# Tuning a minibinder against a bacterial Dps family protein

The target is a bacterial Dps family protein: METVKKMNSYLADLAVMNVKLHNLHWNVVGKQFVSIHKFTEELYEDLFEKYDAVAEELKMLGEIPASTMVEYLKITDVKEESPRAFTVEEVLDHLVSDLNILKTKALHIRKSASEEDSFAVANMMEDHSSEYNKNLWFLKAMLAA

The starting binder: SEIAVELFIAYMRFERPLRRALRRAARRARRRAARARRNGRGRRRARRRARRLERRLSRLYRRITDAFFDFVMRIVRAINS

Backbone model:
Amino acid sequence: METVKKMNSYLADLAVMNVKLHNLHWNVVGKQFVSIHKFTEELYEDLFEKYDAVAEELKMLGEIPASTMVEYLKITDVKEESPRAFTVEEVLDHLVSDLNILKTKALHIRKSASEEDSFAVANMMEDHSSEYNKNLWFLKAMLAA
Amino acid sequence: SEIAVELFIAYMRFERPLRRALRRAARRARRRAARARRNGRGRRRARRRARRLERRLSRLYRRITDAFFDFVMRIVRAINS
Repeated sequence: METVKKMNSYLADLAVMNVKLHNLHWNVVGKQFVSIHKFTEELYEDLFEKYDAVAEELKMLGEIPASTMVEYLKITDVKEESPRAFTVEEVLDHLVSDLNILKTKALHIRKSASEEDSFAVANMMEDHSSEYNKNLWFLKAMLAA
Repeated sequence: SEIAVELFIAYMRFERPLRRALRRAARRARRRAARARRNGRGRRRARRRARRLERRLSRLYRRITDAFFDFVMRIVRAINS
């Protein structure tokens, strides 16, 4: 119950991040365009795999995942951006903020799933959190440079 | 730097298919457990075996990806120094 609600909230963030990352991917400008263009692509492919994985875990719990854009937009905590040019620093700042949102939700799901003895879900969220930590470490190193 | 980003992308490209493969293996074990005999003893044993495999695969995944990440970041730090 509690875990399922949190998983749907996280699913919505992952879905919205796909669209947001494409906006950033297409519209980044500046000296590091090629690098950031490639990085945002790798990230949206990675997060979309996480999106599918979370939905499939919901199915294994006997639930029907939230799966419409209308519902996702109602429950996401990810803030969309209007299509526009973004500097590299703006892109990196958005990614740090958004990946922290995703990490926080993964950790909340991990705690709830552990309390409910949903070990497969808890294990997945632990892995997601570890991966977000690596992404955040790298992004912050890029911002400091 | 441009090279630092390429190195981190290489890490991400290593991590993702490995995660996919291990996830497929874990799902196969869980499906086998679901098909186990209907008696409670056989089902519980199959579920415990699937859970142990999933834990082992997750630990192996973490060990391998942490080692590769550390290697990549050592190179990134050397380039940026």

Every structure and effect below is a computer prediction, and none has been checked by experiment.

1. After E2P in the binder's first helix and T65D in its second, the design shows a predicted loss in affinity relative to the start, our initial baseline. Position 2 only grazes target S35 either way. D65 forms a salt bridge to target K134, but binder Y11 loses its hydrogen bond and packing with that lysine. The new bridge may come at the expense of a better interaction.

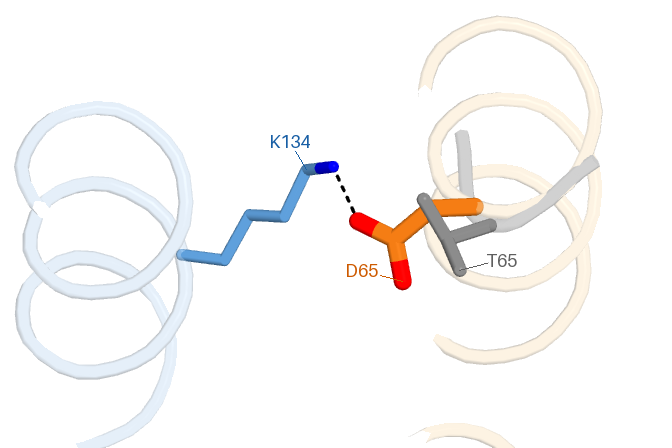
T65D beside target K134, with the old side chain in gray, the new one in orange and target residues in blue. The close-ups each come from a single predicted structure, whose polar contacts are dashed; the text goes by what most predictions agree on, which may be fewer bonds.

2. Our model suggests that M12Y with R77Q greatly hinders recognition of the target. M12, in the first helix, nestles against target F39, E42 and L43. Tyrosine gives up F39, reaching D46 and hydrogen-bonding to N135 instead. Position 77 stays at the fringe of target W137, so a rigid ring fitting poorly in methionine's place is the likelier problem.

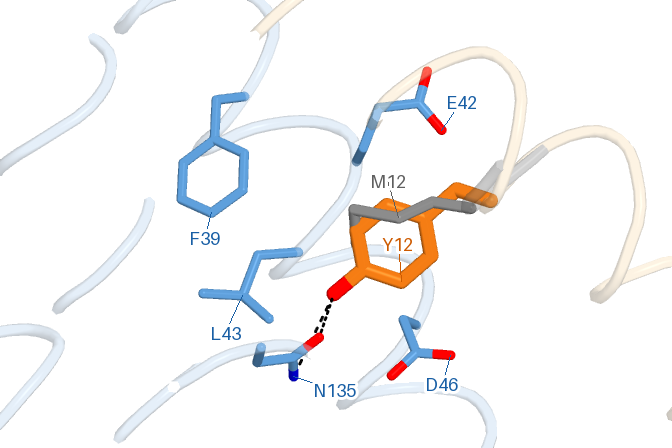
M12Y among target F39, E42, L43, D46 and N135.

3. Following I9E, R23K and R77Q, the binder is expected to bind far less tightly. It has no reliable placement on the target, so only the old contacts offer clues. I9 lay against target K38, F39 and E42, while R23 paired with E56. Putting a negative charge between an aromatic ring and another glutamate is a plausible culprit.

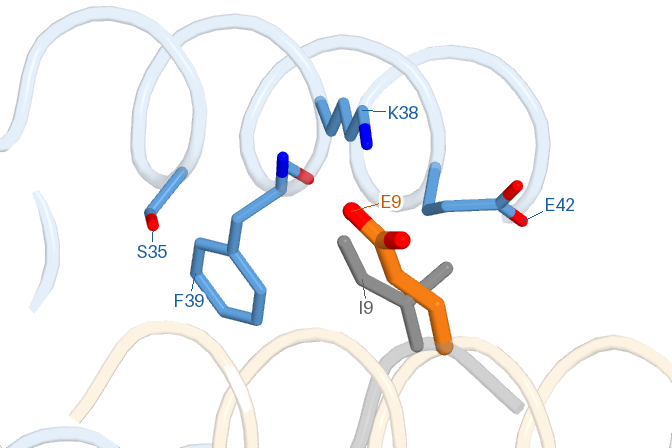
I9E with target S35, K38, F39 and E42.

4. E2D and M73K bring a predicted gain in affinity. The shorter D2 hydrogen-bonds to target S35, which glutamate only brushed. In the second helix, K73 lies against target W137 as methionine did, and binder V76 now joins it. Lysine's long chain and positive tip can suit an aromatic face, though either swap could be responsible. This mutant becomes the baseline.

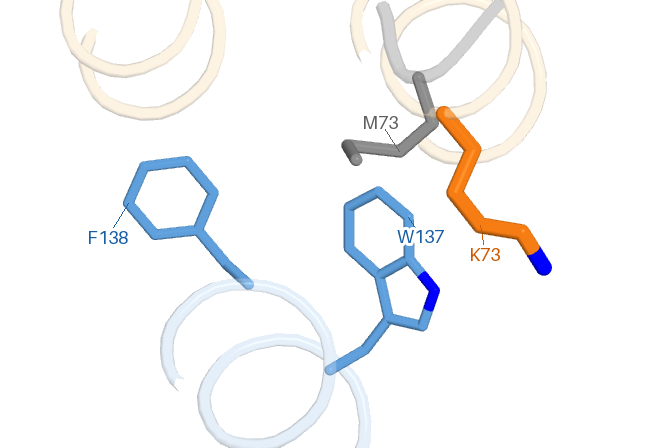
M73K near target W137 and F138.

5. Our model suggests that R16H with F69Y weakens recognition. R16, in the first helix, formed salt bridges with target E42 and E49. Histidine, shorter and mostly neutral, loses them and hydrogen-bonds to D46, probably a poor trade on such an acidic surface. Y69 keeps phenylalanine's contacts with target K134 and W137, although binder F8 and Y11 stop resting on K134.

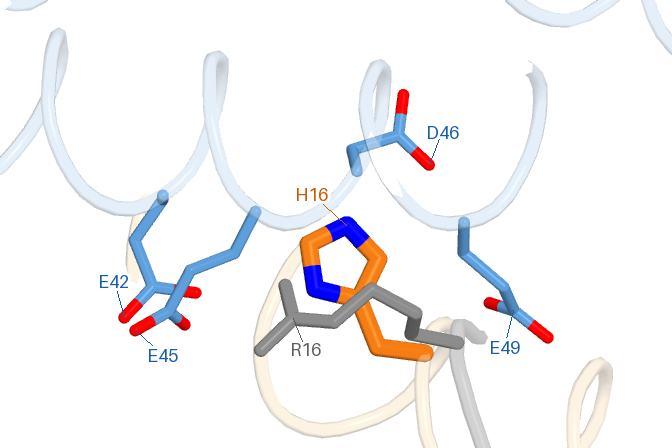
R16H facing target E42, E45, D46 and E49.

6. With F8I and N80L, the binder is predicted to bind more tightly. I8 keeps target F39 and F138, trading K134 and N135 for the nonpolar M142. At the end of the second helix, N80 hardly reached target A141, whereas leucine covers both A141 and A145. Each swap matches nonpolar surfaces, which may explain the gain, and both enter the baseline.

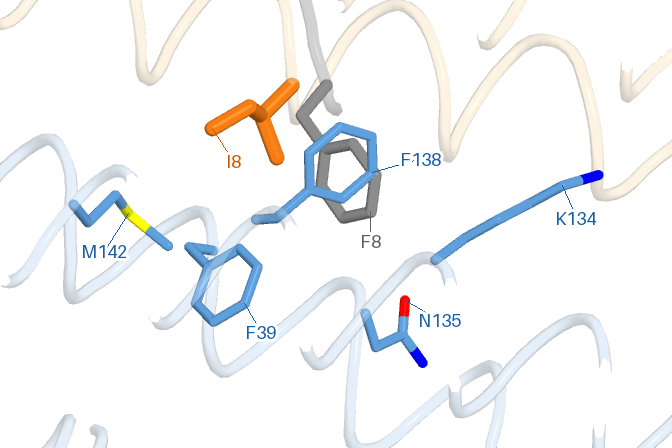
F8I among target F39, K134, N135, F138 and M142.

7. After R20Q and R55W, computed affinity is about level with the baseline. Q20 loses arginine's salt bridge to target E49 but stays against that residue and hydrogen-bonds to the backbone of E45. W55 settles on target N123, where R55 had only skimmed F119. Gains and losses may cancel, and neither swap is kept.

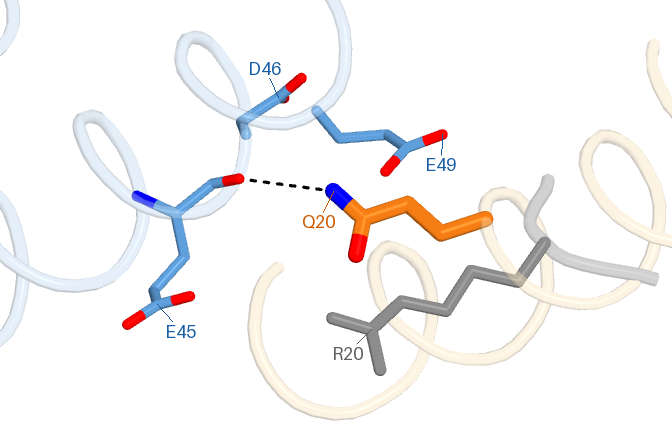
R20Q near target E45, D46 and E49.

8. Our model suggests that L18Q, A50L and V76I together enhance recognition. Binder positions 18 and 50 make no lasting contact with the target before or after. Isoleucine's extra carbon extends position 76 from target W137 to F138, and binder R16 gains a salt bridge to E45. Fuller coverage of the aromatic patch is the simplest explanation, though the other swaps could act indirectly. All three join the baseline.

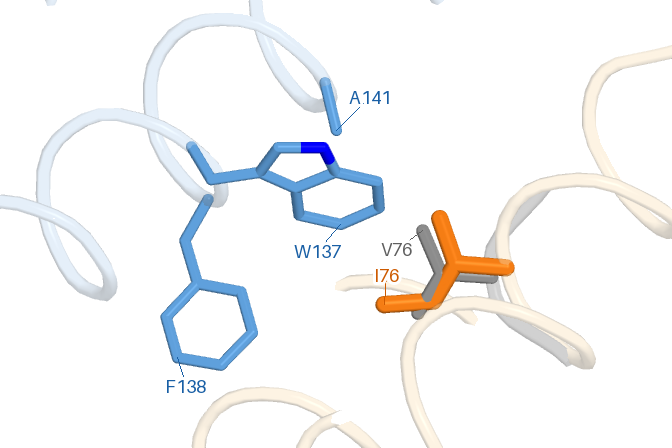
V76I beside target W137, F138 and A141.

9. Following R51K and L80Y, the binder is expected to bind about as tightly as before. K51 leans on target F119 as arginine did, and Y80 covers A141 and A145 as leucine did. These second-helix sites seem to accept substitutes that preserve their packing. The baseline stays.

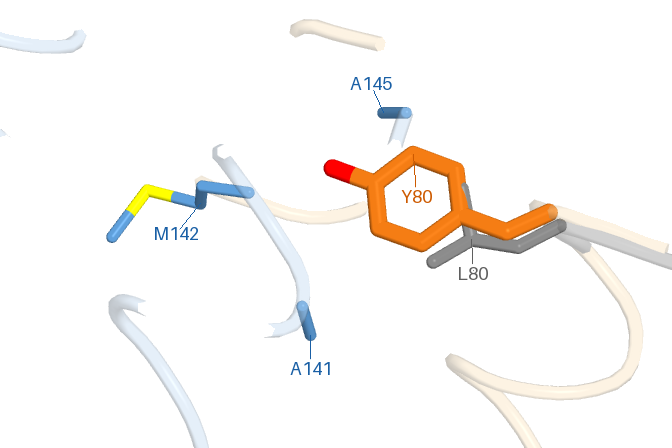
L80Y with target A141, M142 and A145.

10. E15N and E54L leave predicted affinity roughly unchanged. N15 removes a negative charge close to target D46 and E131, but also gives up most of its contact with E131. L54 reaches target F119 and A120, which glutamate only grazed. The contacts don't explain why these sensible-looking swaps bring no gain, and neither is retained.

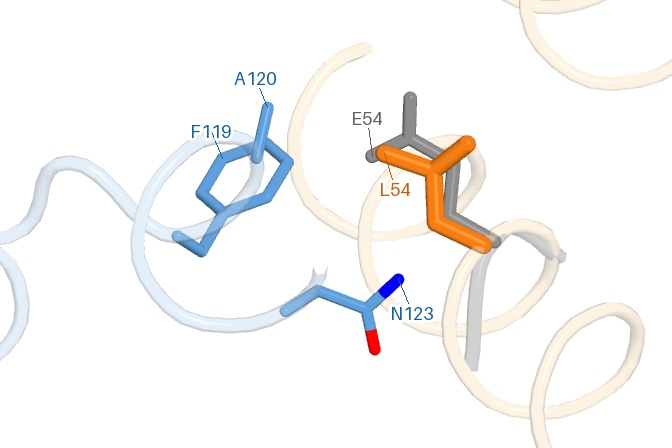
E54L near target F119, A120 and N123.

11. Our model suggests that S58D with R62T severely hinders recognition. Midway along the second helix, S58 hydrogen-bonded to target N123 and D127. Aspartate loses those bonds and sets its negative charge beside D127. Threonine, meanwhile, no longer reaches target S130, which R62 both touched and hydrogen-bonded to. Repulsion and lost reach probably combine.

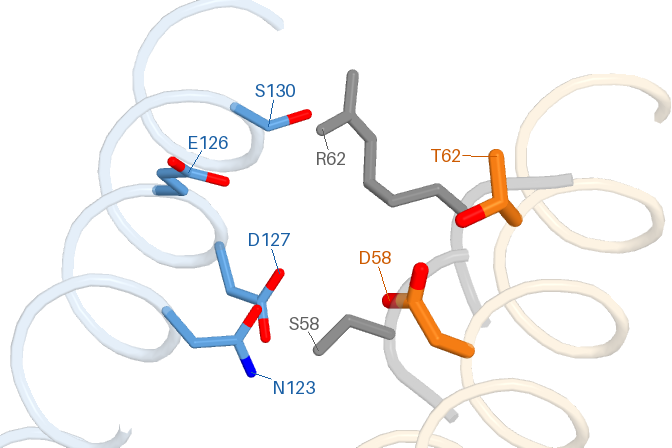
S58D and R62T opposite target N123, E126, D127 and S130.

12. Following R16F and R51P, the binder is predicted to bind far less tightly. F16 lies against target F39, E42, L43 and D46, but cannot replace arginine's salt bridges to E42, E45 and D46. P51 loses target F119 and may distort the second helix, since proline cannot donate a backbone hydrogen bond. The whole binder shifts on the target.

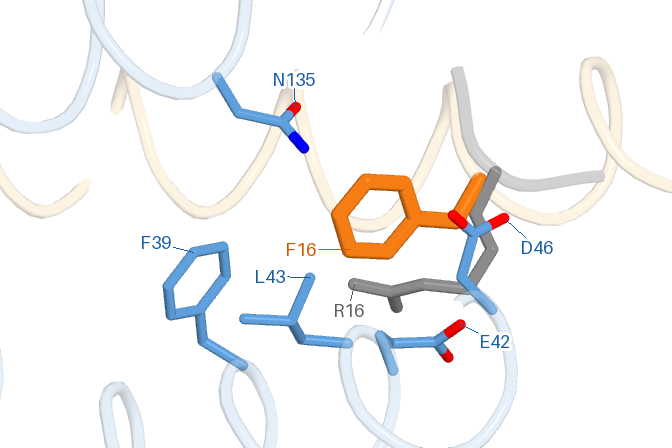
R16F with target F39, E42, L43, D46 and N135, showing the old binder laid onto the new pose.

13. After M12L and F69E, the binder shows a large predicted loss in affinity. Branched L12 keeps target F39 and E42 but exchanges L43 for F138. E69 forms a salt bridge with target K134, abandoning the ring's packing against K134, W137 and F138, and the binder changes position. An ion pair is probably no substitute for covering that aromatic patch.

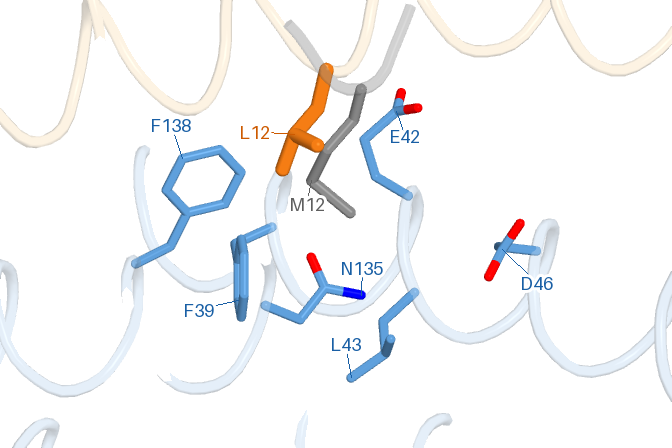
M12L among target F39, E42, L43, D46, N135 and F138.

14. Our model suggests that E54D with F69M greatly impairs recognition. D54 loses what was only a faint touch on target F119, A120 and N123, and M69 keeps all of phenylalanine's partners. These contacts hardly explain so large a drop. A flat ring may fit target W137 and F138 better than a flexible chain, or aspartate may weaken the helix.

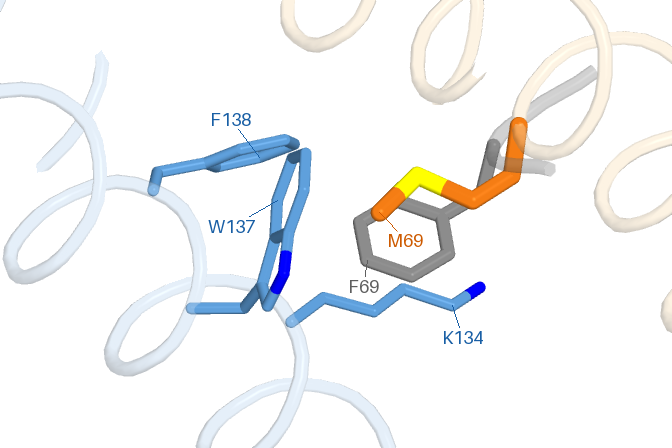
F69M against target K134, W137 and F138.

15. With Y61I and R62A, the binder is expected to bind much less tightly. Y61 hydrogen-bonded to target E131 and R62 to S130, and neither smaller replacement keeps steady contact. As in mutant 11, the middle of the second helix appears to need side chains that can reach across and donate hydrogen bonds.

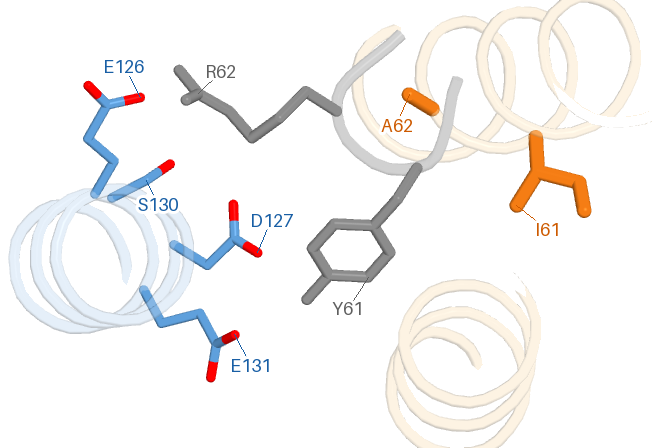
Y61I and R62A opposite target E126, D127, S130 and E131.

16. M12F and R51M give a predicted loss in affinity. M51 still rests on target F119. F12 keeps methionine's partners and adds target D46, but binder R16 loses its salt bridge to D46 and R19 stops leaning on it. The ring may crowd these arginines, which fits the idea that position 12 prefers a slender, unbranched side chain.

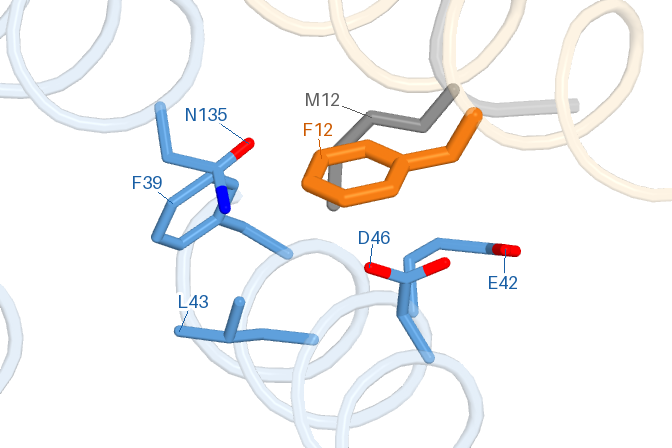
M12F among target F39, E42, L43, D46 and N135.

17. Our model suggests that R16T with R19H severely hinders recognition. No dependable bound arrangement emerges. In the baseline, these first-helix arginines form salt bridges across target E42, E45, D46, E49 and E131. Two shorter, largely uncharged residues likely leave that acidic cluster without an anchor.

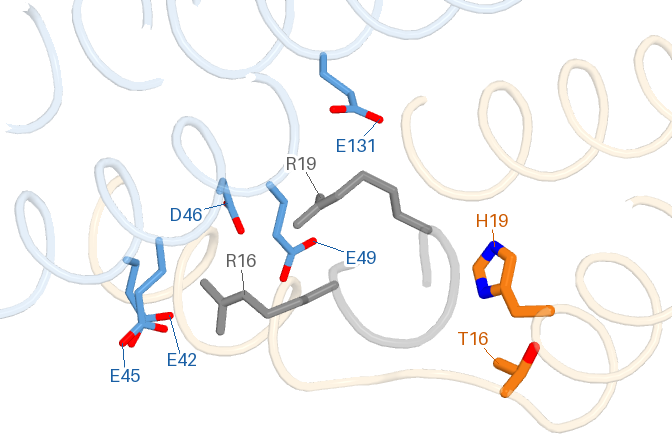
R16T and R19H with target E42, E45, D46, E49 and E131, showing the mutant laid onto the earlier design's pose.

The best design is mutant 8, carrying E2D, F8I, L18Q, A50L, M73K, V76I and N80L. It is predicted to bind far better than the start, through a confidently modelled interface.

Its sequence: SDIAVELIIAYMRFERPQRRALRRAARRARRRAARARRNGRGRRRARRRLRRLERRLSRLYRRITDAFFDFVKRIIRAILS

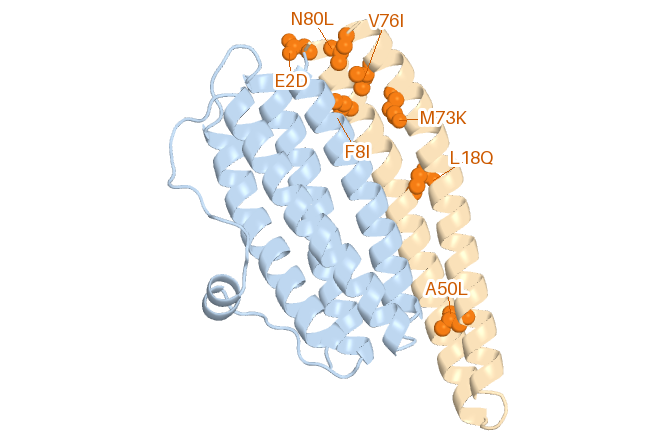
The final complex, with the target in pale blue, the binder in pale orange and side chains that differ from the start as orange spheres.

So what does this target want? Every mutant combines swaps, so preferences at single positions are inferences. The predictions favor long, positive side chains along the binder's first helix, especially R16 and R19, facing the target's acidic stretch from E42 to E57. They also favor snug nonpolar packing: I8, I9 and M12 around target F39, F69 and I76 on W137 and F138, and a sizeable residue at 80 over A141 and A145. Between these patches, they favor hydrogen-bond donors at binder positions 58, 61 and 62, facing target N123 through E131.

The predictions argue against acidic residues at binder positions 9, 58, 65 and 69, rings or branching at 12, proline within the second helix, and shorter side chains at 16, 19 and 62. Positions 15, 20 and 55 look more forgiving, as does 51 when it stays long and positive.